# Reading a minibinder interface, mutant by mutant

The target is a coenzyme Q-binding protein COQ10 START domain-containing protein from Chloroflexota.

Target sequence: MIAVSGSTHMTFHLPVSVADAFAFYSDMQRLIPYLPHIRLVKTHADNHLRVCYFAKELTAYDINIYCDILVETDPLEYAIRVMPHQVRPFIKPKAGIQAASTYGRYTSESLFFPDGNGTRLEYSLELSAELPEPWALKLIPDPVLNSIASHITNARIDEIAHQFIQQSAAAIPAWAANGKVLA

Starting binder: MSRAERLAERLRRIAEEFVRENPDFKLFYFTPVEDDDGDYYYIIILARPVNGHPDFALFEFYSSSDDDDSSSSSDESIVEEFLRSLRRWRRQ

Every structure and every change in binding described here is computed, not measured.

## 1. F56V+L58Y

Q: In the binder's third strand, F56 rests on target I148, H151 and I152, and L58 on target L58 and Y61. Is F56V+L58Y expected to enhance or reduce affinity?

A: Expected to reduce it greatly, so the starting design remains the incumbent, the best so far. No reliable bound structure emerges. Valine may leave a hydrophobic gap, or tyrosine may crowd its site, but the two cannot be separated.

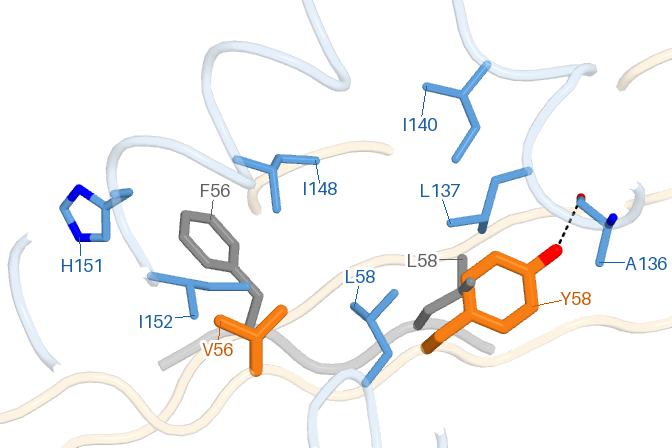
F56V+L58Y near target L58, I148, H151 and I152, with old side chains gray, new ones orange and target residues blue. The close-ups each come from a single predicted structure, whose polar contacts are dashed; some don't hold up in repeat predictions, and the text doesn't count them.

## 2. Y41H

Q: Binder Y41, in the second strand, lies against target loop residue L139. Which way does predicted affinity move with Y41H?

A: Upward, and this mutant becomes the incumbent. Histidine touches the same leucine. The smaller ring may fit more comfortably, though the contacts do not explain the gain.

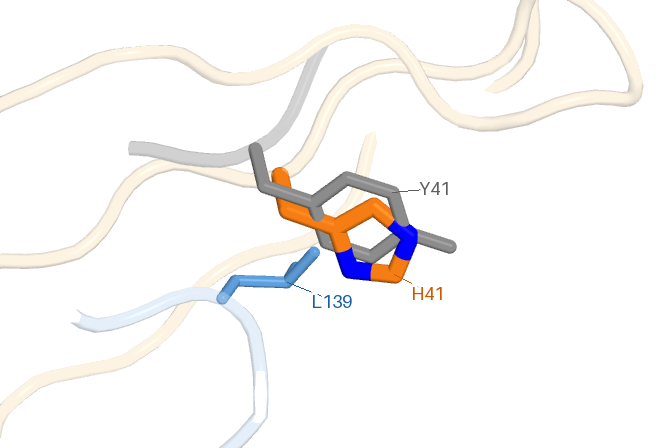
Y41H beside target L139.

## 3. F28Y+P54L+D68G

Q: First-strand F28 meets target V144 and I148, third-strand P54 meets target H151, and loop residue D68 has no lasting target contact. Is F28Y+P54L+D68G a weaker or stronger predicted partner?

A: Stronger, it appears, and all three substitutions carry forward. Y28 stays on target I148 and hydrogen-bonds to S147, L54 lies against target H151, and G68 makes no contact. Tyrosine's hydroxyl and leucine's better fit to a strand are both plausible contributors, but neither is isolated.

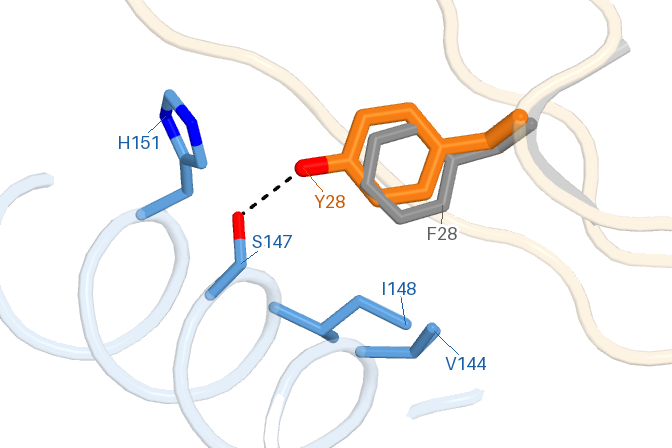
F28Y among target V144, S147, I148 and H151.

## 4. A4P+L86I

Q: A4 and L86, in the binder's first and second helices, have no regular contact with the target. Suppose we say A4P+L86I would impair recognition. True?

A: Not true; predicted recognition stays about steady, and the incumbent stands. Neither new residue engages the target. Proline is probably tolerated because it comes so near the start of the helix.

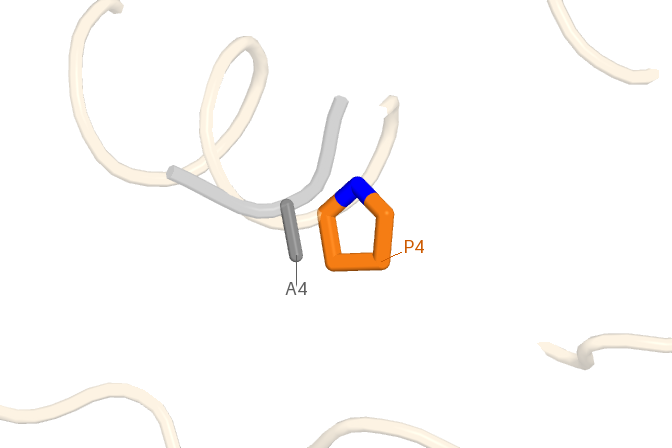
A4P, with no target residue close enough to draw.

## 5. Y29V

Q: Y29, in the binder's first strand, covers target P141 and V144. Does Y29V weaken the modelled interaction?

A: Yes, severely, and it is discarded. Valine only grazes target V144 and I148. Binder H41 picks up target W135, while binder I45 loses target I140. A short side chain apparently cannot replace the broad ring lying across proline and valine.

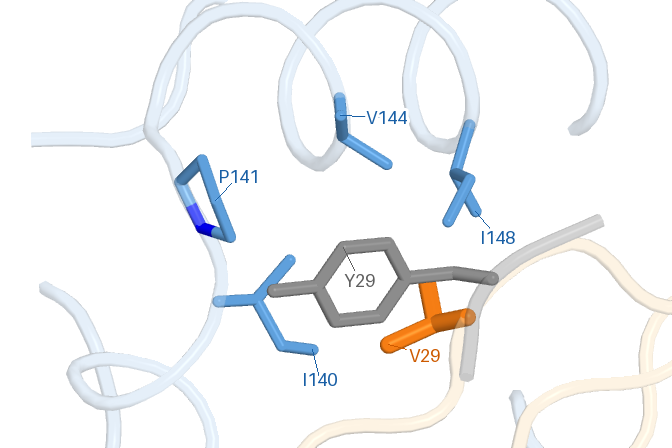
Y29V near target I140, P141, V144 and I148.

## 6. L54A

Q: The incumbent's L54 leans on H151 in a target helix. Could you say whether L54A is predicted to favour binding?

A: No, it is unfavourable, and leucine stays. Alanine hardly reaches target H151, and neighbouring binder H53 loses target N154. Leucine's bulk seems to support this end of the interface.

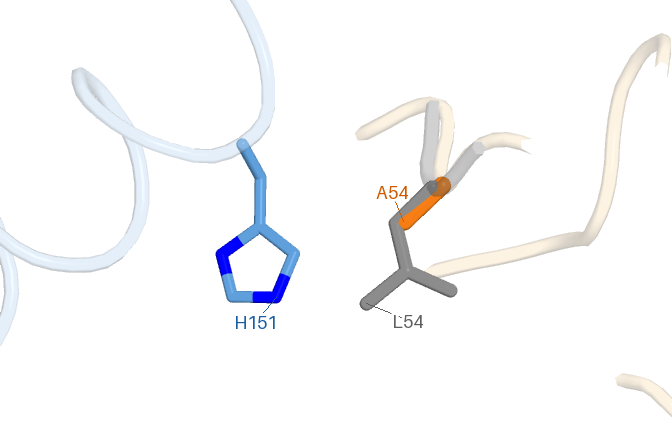
L54A beside target H151.

## 7. H41M+L54T

Q: Binder H41 touches target L139, and binder L54 touches target H151. Is H41M+L54T expected to enhance or reduce affinity?

A: Expected to reduce it, so neither is kept. Methionine spreads across target W135, A136 and L139, but threonine merely brushes H151, and binder H53 again loses target N154. The resemblance to L54A points to threonine, without clearing methionine.

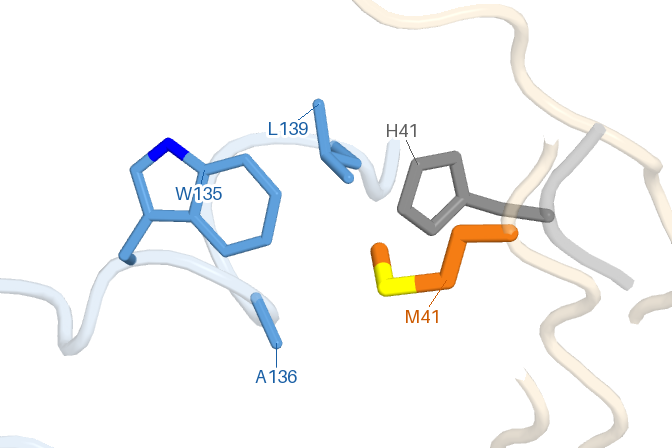
H41M against target W135, A136 and L139.

## 8. D55L

Q: D55 sits in the binder's third strand without a stable target contact. Which way does predicted affinity move with D55L?

A: Downward, and aspartate stays. Leucine makes only glancing contact with target R156. Removing a negative charge near that arginine may cost some longer-range attraction.

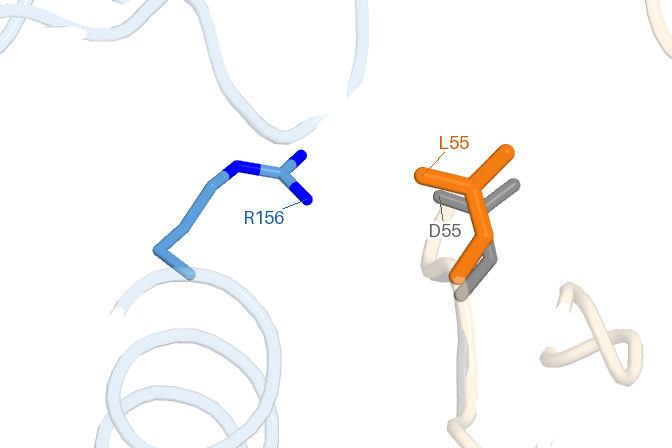
D55L near target R156.

## 9. L7I+E60H+Y62L

Q: In the binder's third strand, E60 skims target Y61 and A136. Nearby Y62 and helical L7 do not engage the target. Is L7I+E60H+Y62L a weaker or stronger predicted partner?

A: Apparently neither, so the incumbent holds. H60 skims target A136, while I7 and L62 stay clear. Binder Y29 gains target I140 and binder H41 gains target W135, but binder I45 loses target I140 and binder L58 loses target Y61. These shifts may cancel.

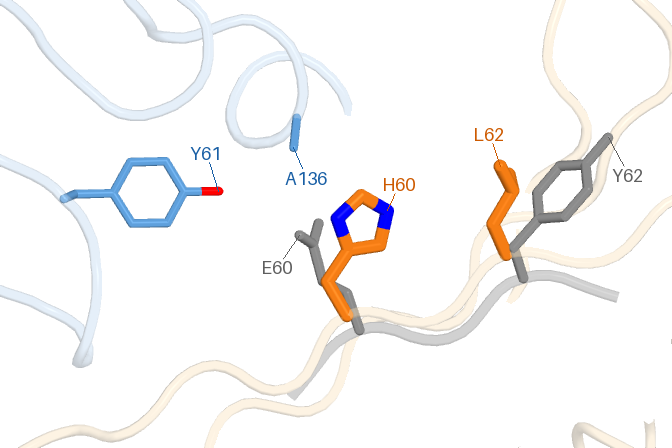
E60H+Y62L near target Y61 and A136.

## 10. Y28R+L54A+E60P

Q: Binder Y28 hydrogen-bonds to target S147 and rests on I148. Binder L54 meets target H151, and binder E60 grazes target Y61 and A136. Y28R+L54A+E60P would impair recognition: true?

A: True; predicted recognition is badly impaired, and the mutant is dropped. Arginine retains both of tyrosine's contacts, but A54 and P60 have no steady partner, and binder H53 loses target N154. L54A alone costs less, so losing the aromatic ring or putting proline at position 60 probably adds harm.

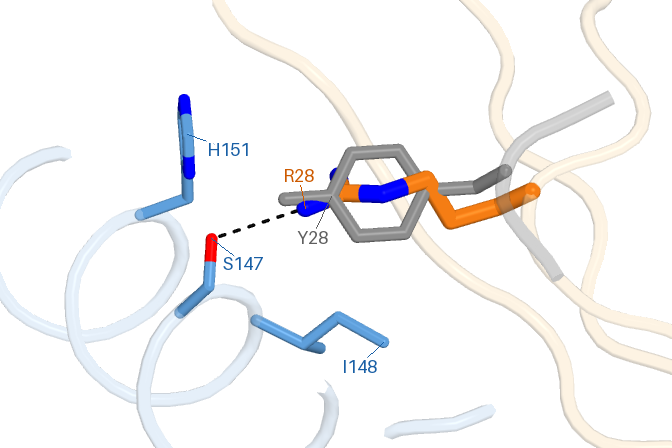
Y28R beside target S147, I148 and H151.

## 11. G68S+S77E

Q: G68, in a binder loop, and S77, in its second helix, make no sustained target contact. Does G68S+S77E weaken the modelled interaction?

A: No, it is essentially unaffected, and the incumbent remains. The new residues also stay off the target, which probably explains why these polar side chains matter little.

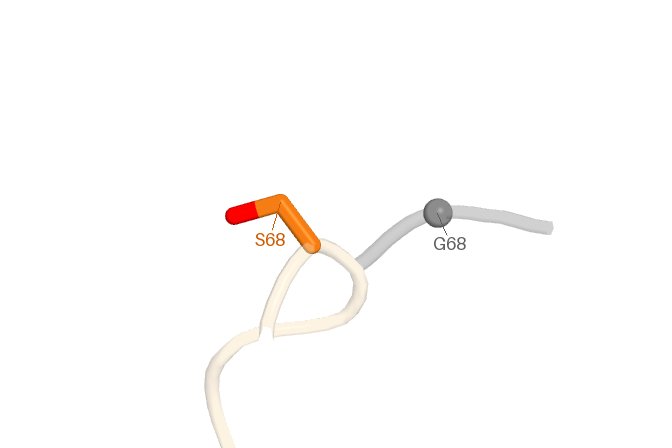
G68S, with the old binder laid onto the new pose and no target residue close enough to draw.

## 12. I43L+A57Y+L58K

Q: Second-strand I43 lies on target L139 and I140. In the third strand, A57 has no steady partner, and binder L58 meets target L58 and Y61. Is I43L+A57Y+L58K predicted to favour binding?

A: No, it is strongly unfavourable and is discarded. The modelled complex is too uncertain to read contacts from. A charged lysine in a hydrophobic patch is a natural suspect, though either other substitution could contribute.

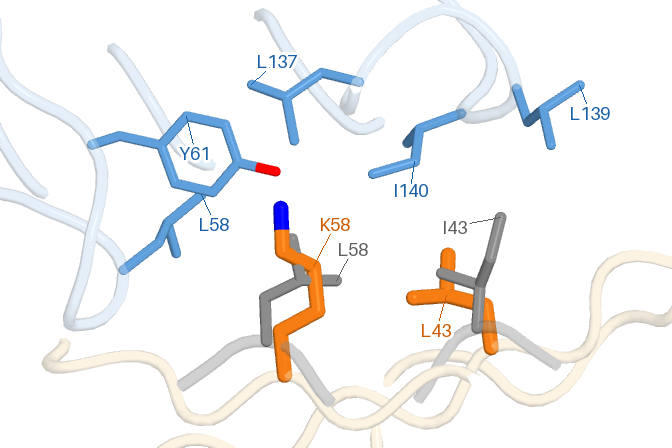
I43L+L58K laid onto the earlier design's pose, near target L58, Y61, L137, L139 and I140.

## 13. L54T+A57T

Q: Binder L54 sits on target H151, while binder A57 has no regular partner. Is L54T+A57T expected to enhance or reduce affinity?

A: Expected to reduce it greatly, so the incumbent stands. T57 hydrogen-bonds to target T59, but T54 scarcely touches H151. Binder I45, H53 and L58 lose target I140, N154 and Y61, respectively. The new bond seems a poor trade for looser packing across the sheet.

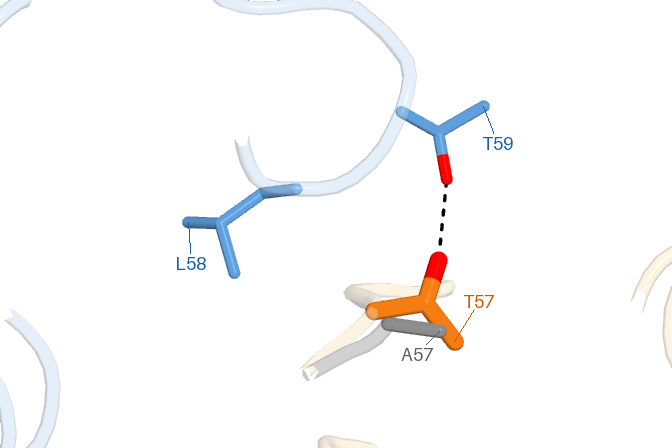
A57T beside target L58 and T59.

## 14. T31A+S77A

Q: Neither T31, in the binder's first strand, nor helical S77 holds a target contact. Which way does predicted affinity move with T31A+S77A?

A: Upward, and both join the incumbent. Neither alanine engages the target, so contacts offer no explanation. Alanine suits a helix and might steady the fold at position 77, but the credit cannot be divided.

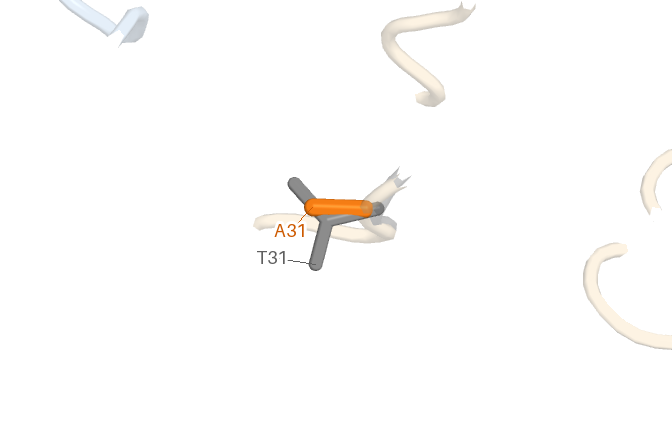
T31A, with no target residue close enough to draw.

## 15. F25H+I45V+E60H

Q: Second-strand I45 touches target I140 and I148, binder E60 brushes target Y61 and A136, and loop residue F25 has no steady partner. Is F25H+I45V+E60H a weaker or stronger predicted partner?

A: Apparently neither, and it is not adopted. H25 stays clear, and the shorter V45 keeps only target I148. Binder Y29 picks up target I140, perhaps compensating, while binder H60 and H41 settle against target W135.

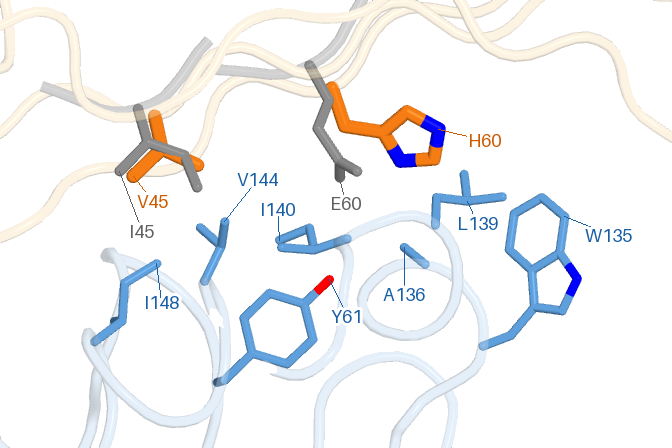
I45V+E60H near target Y61, W135, A136, I140 and I148.

## 16. L58I+E60L

Q: Binder L58 now nestles against target L58, Y61 and I140, which binder E60 flanks, lightly touching target Y61 and A136. Would it be true to say L58I+E60L impairs recognition?

A: True; predicted recognition is impaired, and the incumbent stays. I58 keeps target L58 and I140 but misses Y61. L60 rests on target A136, and binder H53 loses target N154. Isoleucine's earlier branching may fit less well, though L60 could share the blame.

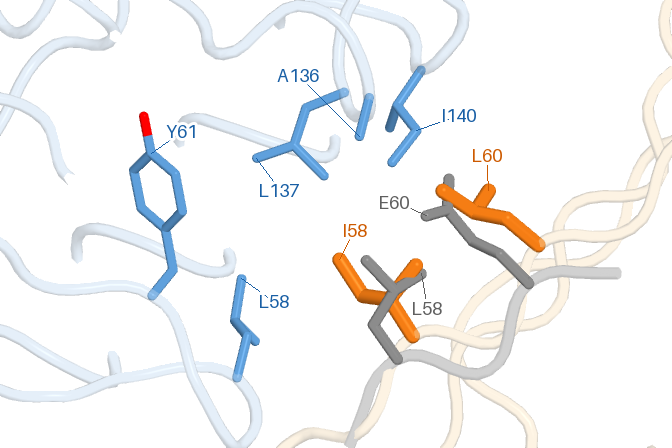
L58I+E60L near target L58, Y61, A136 and I140.

## 17. L54N

Q: Binder L54 still rests on target H151. Does L54N weaken the modelled interaction?

A: Yes, sharply, so leucine is retained. Asparagine makes only faint contact with target H151, and binder H53 loses target N154. Since asparagine is close to leucine in size, this site seems to need nonpolar surface as well as bulk.

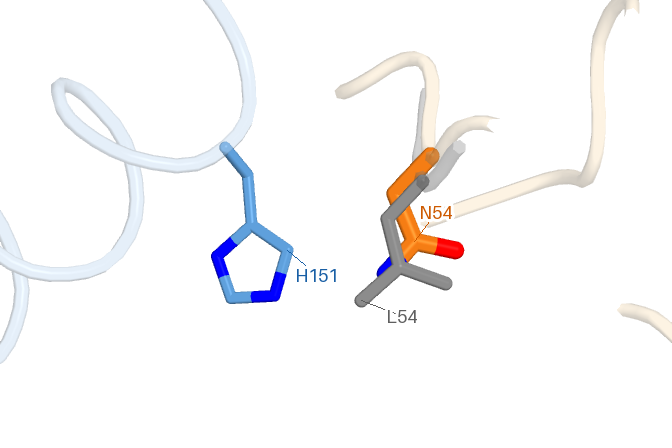
L54N beside target H151.

## 18. E60H

Q: Binder E60 lies at the rim, just touching target Y61 and A136. Is E60H alone predicted to favour binding?

A: It is about neutral, and glutamate stays. Histidine grazes target W135, A136 and L139, and binder H41 gains target W135. These peripheral contacts seem to add little.

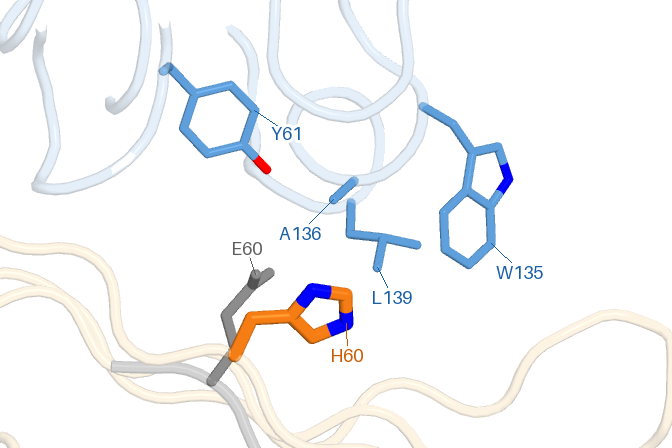
E60H near target Y61, W135, A136 and L139.

## What this target wants

The best design is mutant 14, carrying F28Y+T31A+Y41H+P54L+D68G+S77A. It has a confidently modelled interface and is predicted to bind far better than the start.

Final binder: MSRAERLAERLRRIAEEFVRENPDFKLYYFAPVEDDDGDYHYIIILARPVNGHLDFALFEFYSSSDDGDSSSSSDEAIVEEFLRSLRRWRRQ

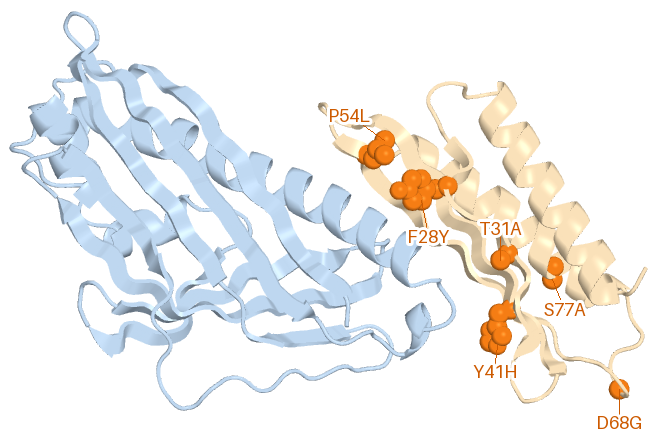
The final complex, with the target pale blue, the binder pale orange and side chains that differ from the start as orange spheres.

The predictions favour a largely hydrophobic sheet laid against the target's helix from V144 to D158 and its nearby loops. They favour tyrosine at binder position 28, meeting target V144 and I148 and bonding to S147, and a large ring at 29 over target P141 and V144. Binder H41, I43 and I45 cover target L139, I140 and I148, with histidine preferred to tyrosine at 41.

In the third strand, binder H53 hydrogen-bonds to target D158, though no mutant replaces it. Position 54 does best with a bulky nonpolar leucine on target H151, and aspartate is preferred to leucine at 55. Binder F56, on target I148, H151 and I152, and binder L58, on target L58, Y61 and I140, look worth preserving, although each is changed only in combination.

The predictions argue against shrinking binder Y29, putting small or polar residues at 54, and accepting a new hydrogen bond or rim contact at the expense of this central packing.